# Side-chain edits in a minibinder against a SnoaL-like protein

The target was a SnoaL-like domain-containing protein from Betaproteobacteria. Its site was largely helical and hydrophobic, spanning T116 to A140 and taking in F35, Q54 and the region around V82.

Target sequence: MTLDQLICFYNDFAPDSVARFPEFYSADAYFKDPFNEVRGITAIQRIFTHMFGQVAEPRFVVTEKVVDQHGAMLVWEFYFRVRLWGKGKAQVMRGVSHLRFDAEGKVNYHRDYWDTGEELYMKLPGLGTLMRGLRRVLAA

The starting binder had 65 residues and three helices: SILYYYLALADFAEKVASGEISKNPADKKELGSIVDKMTAALDAGDAEKLKAGFDEFYALRDRLQ

Structures and effects on binding came from prediction rather than measurement, and are presumably reasonable guesses. Each trial edited the best binder so far, called the parent sequence.

## 1. Y6I/F54N

Binder Y6, in helix 1, lay against target L124, P125 and L130 and hydrogen-bonded to the P125 backbone. Binder F54, in helix 3, met target Y121 and L127. The double edit was predicted to bind far worse, and could not be placed reliably. Losing both rings probably stripped a hydrophobic patch of its cover, though neither edit could be blamed individually.

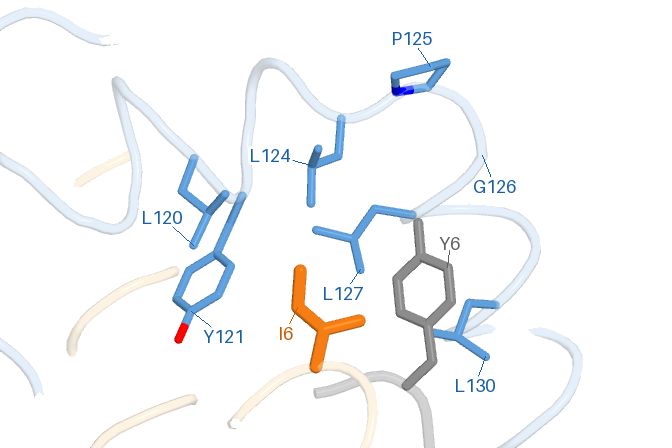
Y6I near target L124, P125 and L130, with the old side chain gray, the new one orange and target residues blue. The close-ups each come from a single predicted structure, whose polar contacts are dashed; only those that persist from model to model count as bonds in the text.

## 2. E14K

E14, in binder helix 1, only grazed target V137. Reversing its charge was predicted to be harmful. The binder's placement became uncertain, which so marginal a contact did not explain.

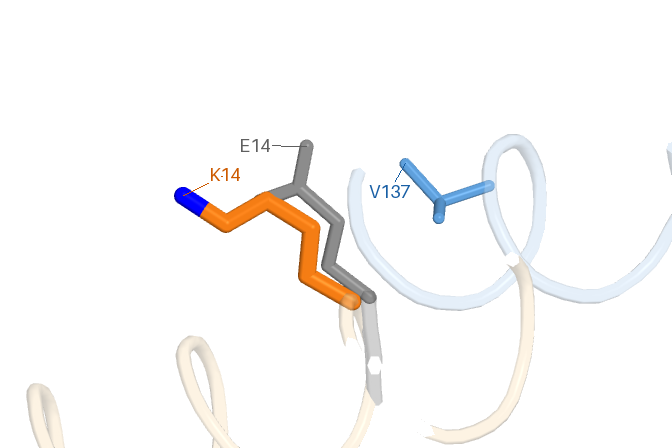
E14K beside target V137.

## 3. K51F

K51, in binder helix 3, rested on target Y121. Phenylalanine here was predicted to bind far worse. No dependable complex emerged; a rigid ring may have fitted poorly where flexible lysine could lie near the acidic target residues E118 and E119.

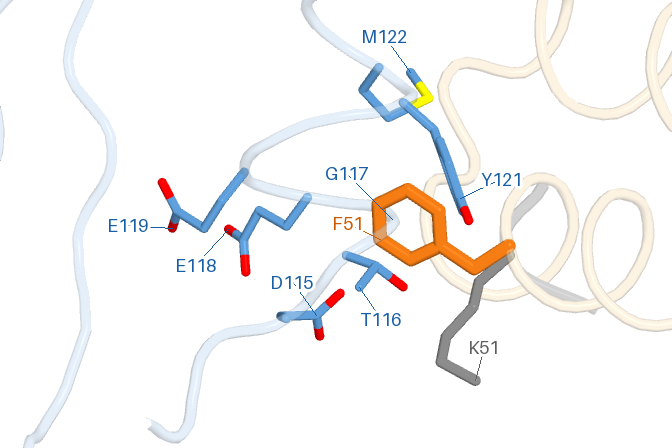
K51F laid onto the parent's pose, near target E118, E119 and Y121.

## 4. A17S

A17, in binder helix 1, touched target V137. Serine was predicted to be harmless but no improvement, and was not kept. It retained that contact, reached target L138 and hydrogen-bonded to the V137 backbone. The bond perhaps only repaid the cost of taking a hydroxyl out of water.

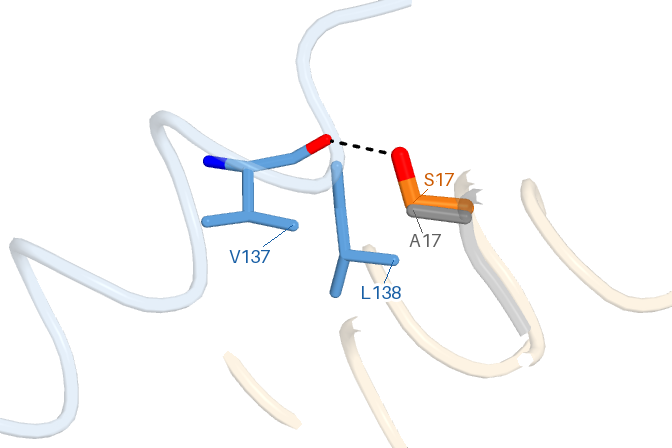
A17S beside target V137 and L138.

## 5. K23M

K23 sat in a binder loop, without lasting contact with the target. Methionine was predicted to be very harmful. The variant had no trustworthy pose, and the contacts offered no explanation.

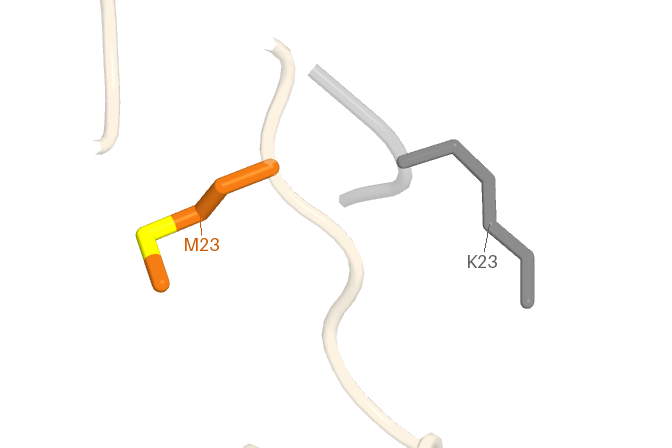
K23M laid onto the parent's pose, with no target residue close enough to draw.

## 6. Y5P/G32L

Y5, early in binder helix 1, contacted target F35 and L120, while G32, in helix 2, brushed target R135 and L138. Together the edits were predicted to bind far better, and both entered the parent sequence.

P5 settled against target L120's neighbours Y121 and L124, and L32 covered target R135, L138 and A139. The backbone of binder I2 gained a hydrogen bond to target Q54. Proline, well tolerated in a helix's first turn, may have reseated the N-terminus, while leucine supplied surface that glycine lacked. This trial could not separate their contributions.

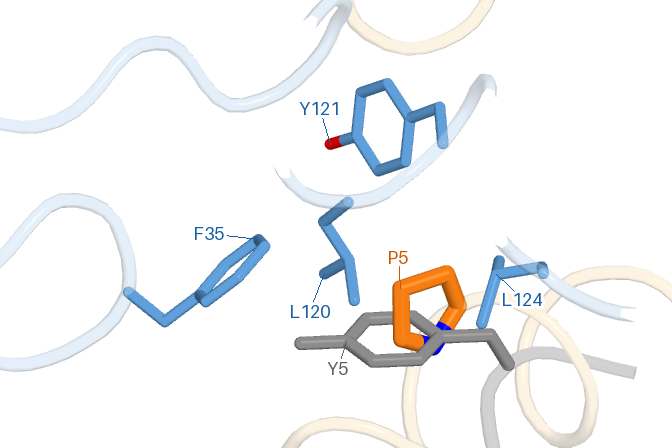
Y5P among target F35, L120, Y121 and L124.

## 7. E14I

Binder E14 now had no persistent target contact. Isoleucine was predicted to be helpful and was carried forward. It made no steady contact either, although binder A17 gained one with target L138. Since lysine had fared poorly, an uncharged, hydrophobic residue may have suited the binder's own packing here.

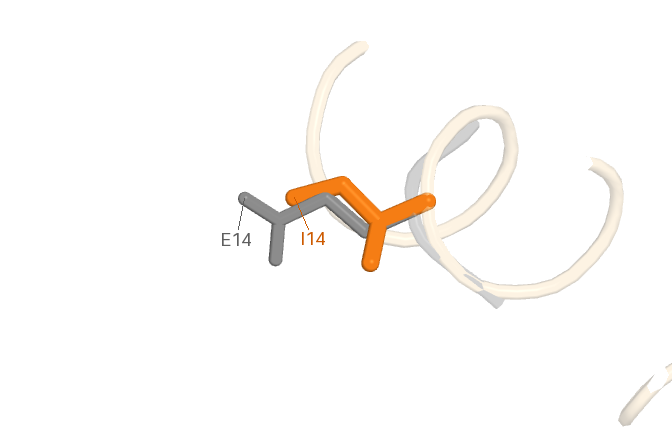
E14I, with no target residue close enough to draw.

## 8. Y6F

This edit removed only the hydroxyl of binder Y6, which bonded to the target P125 backbone while the ring met L124, P125 and L130. The variant was predicted to bind far worse. The ring shifted to target Y121, L127, L130 and M131, and binder I2 and L3 lost contacts with target Q54. The hydroxyl, also absent in trial 1, probably held helix 1 in register.

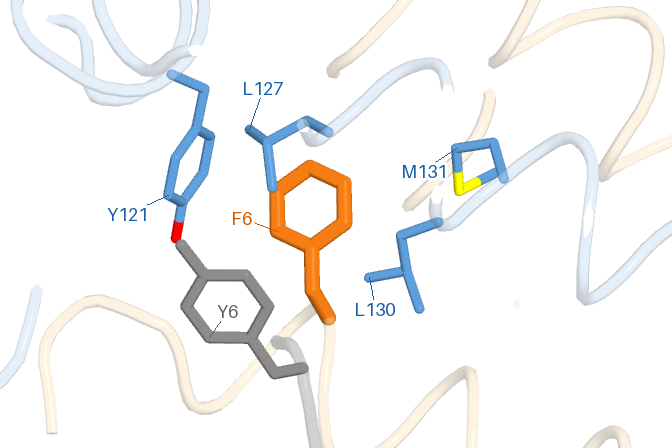
Y6F with the old binder laid onto the new pose, near target Y121, L127, L130 and M131.

## 9. Y58F

Y58, in binder helix 3, skimmed target F35 and Y121. Removing this hydroxyl was predicted to be helpful, and F58 joined the parent sequence. The ring still only grazed target Y121, but binder P5 gained contact with target L120, and the binder L3 backbone bonded to target Q54. The benefit was probably indirect, through a better-seated N-terminus.

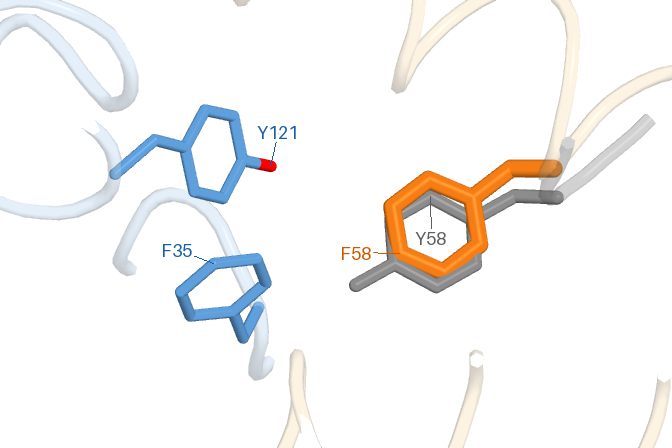
Y58F near target F35 and Y121.

## 10. P5Y

Binder P5, nestled against target L120, Y121 and L124, was returned to tyrosine. The reversion was predicted to be very harmful. Tyrosine reached target F35, L120 and Y121 but not L124, and binder S1 and I2 lost their hydrogen bonds to target Q54. Because binder L32 remained, this showed that proline mattered in itself, plausibly by positioning the preceding residues.

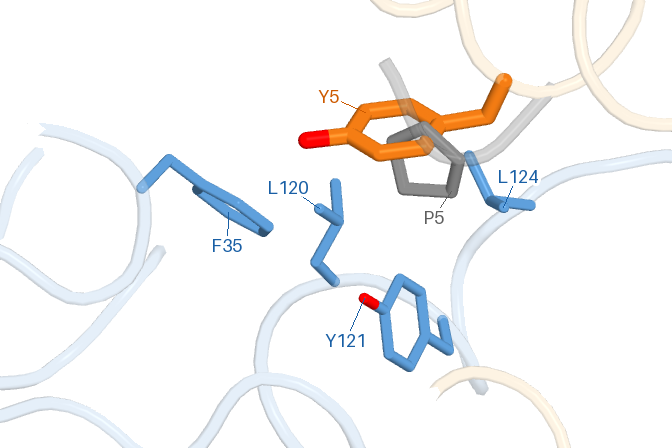
P5Y among target F35, L120, Y121 and L124.

## 11. L9M/F54M

L9, in binder helix 1, contacted target L130, and binder F54 bridged target Y121 and L127. With methionine at both positions, the design was predicted to bind far worse. M9 moved to target M131, M54 kept only Y121, and the binder L3 backbone lost its bond to target Q54. Flexible chains may have filled these spaces less well than leucine and a ring.

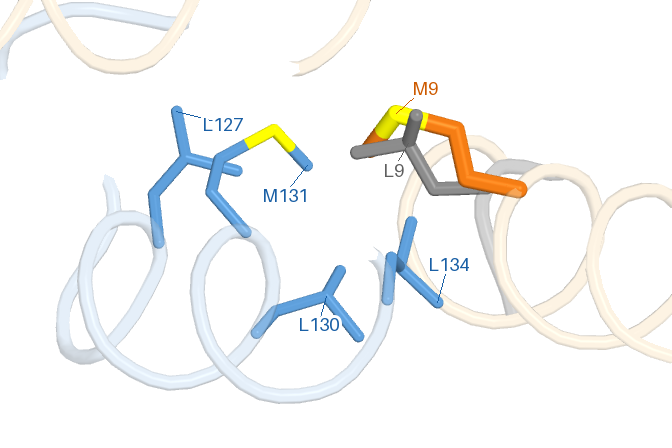
L9M near target L127, L130, M131 and L134.

## 12. L9I

Binder L9, the partner of target L130, was next replaced by its isomer. Isoleucine was predicted to bind worse. It met target M131 and L134 instead, and the bond from binder L3 to target Q54 again disappeared. Both replacements had abandoned L130, suggesting that leucine's shape mattered beyond its hydrophobicity.

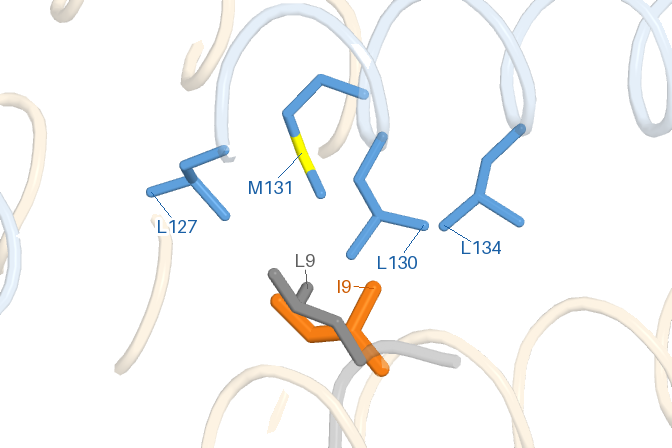
L9I near target L127, L130, M131 and L134.

## 13. A47F

A47, in binder helix 3, sat against target E118 and M122. Enlarging it was predicted to be harmful. Phenylalanine added contact with target G117, but binder K51 lost target Y121, so the ring may have levered the helix away.

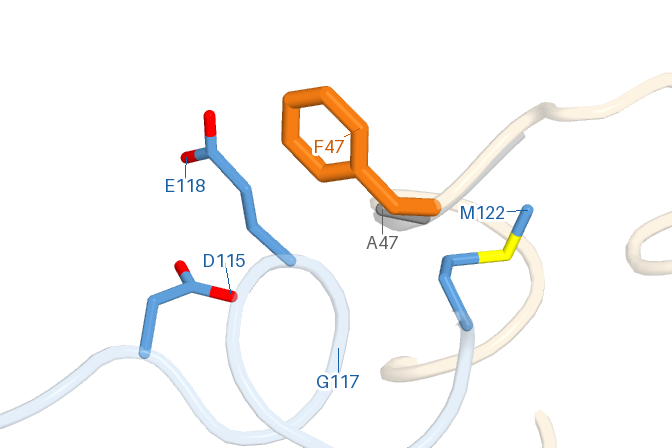
A47F beside target G117, E118 and M122.

## 14. D36N/F54M

D36, in binder helix 2, formed a salt bridge with target R135, while binder F54 lay on target Y121 and L127. This pair of edits was predicted to bind worse. N36 offered R135 a neutral hydrogen bond in place of the bridge, and M54 again missed L127. Either loss could have been responsible.

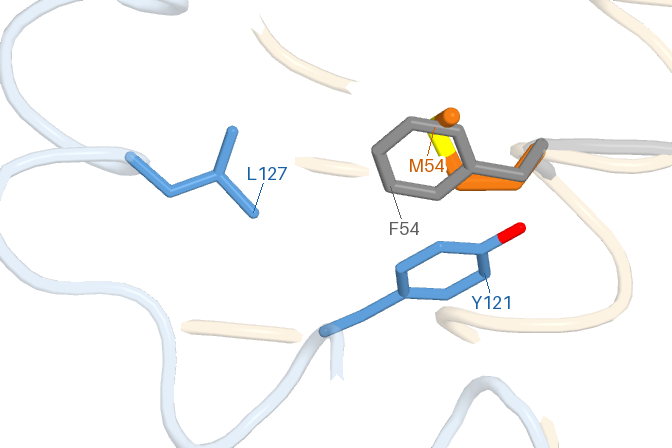
F54M near target Y121 and L127.

## 15. L3Y/D36E

Binder L3 touched target Q54 and bonded to it through the backbone; binder D36 paired with target R135. The combination was predicted to be harmful. Y3 reached target V82 and L84 and hydrogen-bonded to the backbones of Q54 and R83, while E36 touched R135 without a salt bridge. Glutamate's extra length may have spoiled the pairing, but neither edit was tested alone.

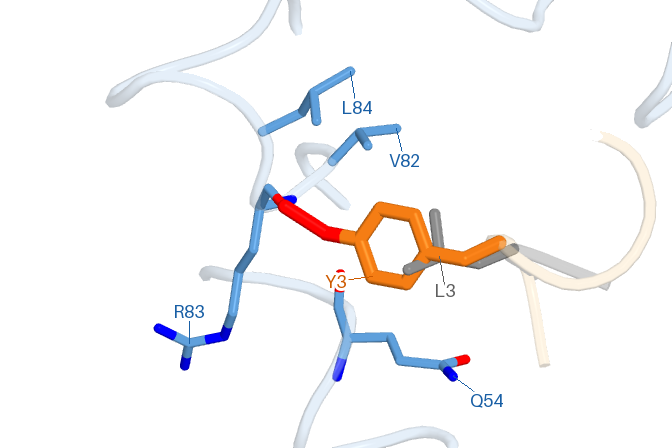
L3Y among target Q54, V82, R83 and L84.

## 16. P5V/L42R

Binder P5 contacted target L120, Y121 and L124, and L42, in binder helix 2, met target M122, L127 and M131. The variant was predicted to bind worse. V5 traded L120 for target F35, R42 lost M122, and binder L3 lost its bond to target Q54. Removing proline or placing a charge on a hydrophobic patch could each have contributed.

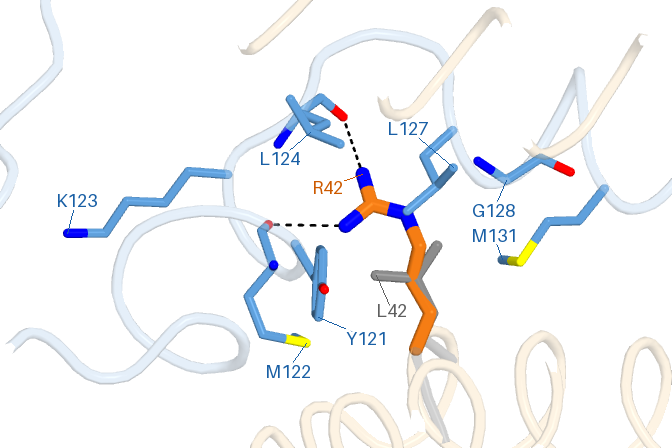
L42R near target M122, L127 and M131.

## The resulting design

The best design carried Y5P/E14I/G32L/Y58F and was predicted to bind far better than the start, with a confidently modelled interface.

Final sequence: SILYPYLALADFAIKVASGEISKNPADKKELLSIVDKMTAALDAGDAEKLKAGFDEFFALRDRLQ

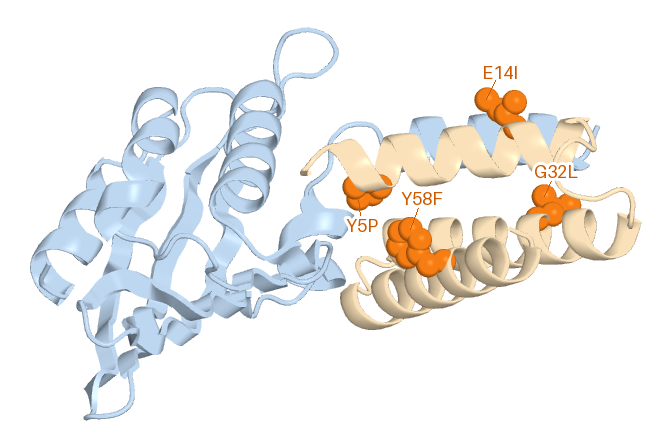
The final complex, with the target pale blue, the binder pale orange and the changed side chains as orange spheres.

The predictions favored a binder whose N-terminus hydrogen-bonded to target Q54, with proline at position 5 against target L120, Y121 and L124. Position 6 called for tyrosine, bonding to the target P125 backbone, and position 9 for leucine against target L130. Away from close contact, isoleucine was preferred at 14 and phenylalanine at 58.

Along helix 3, the predictions favored a small residue at 47 and lysine over phenylalanine at 51. Less certainly, because they changed only alongside other edits, they supported binder L32 over target L138, D36 paired with target R135, L42 against target M122, and F54 across target Y121 and L127. The changes to avoid were removing the Y6 hydroxyl, replacing P5 or L9, crowding helix 3 with rings at 47 or 51, and introducing lysine at 14 or methionine at 23.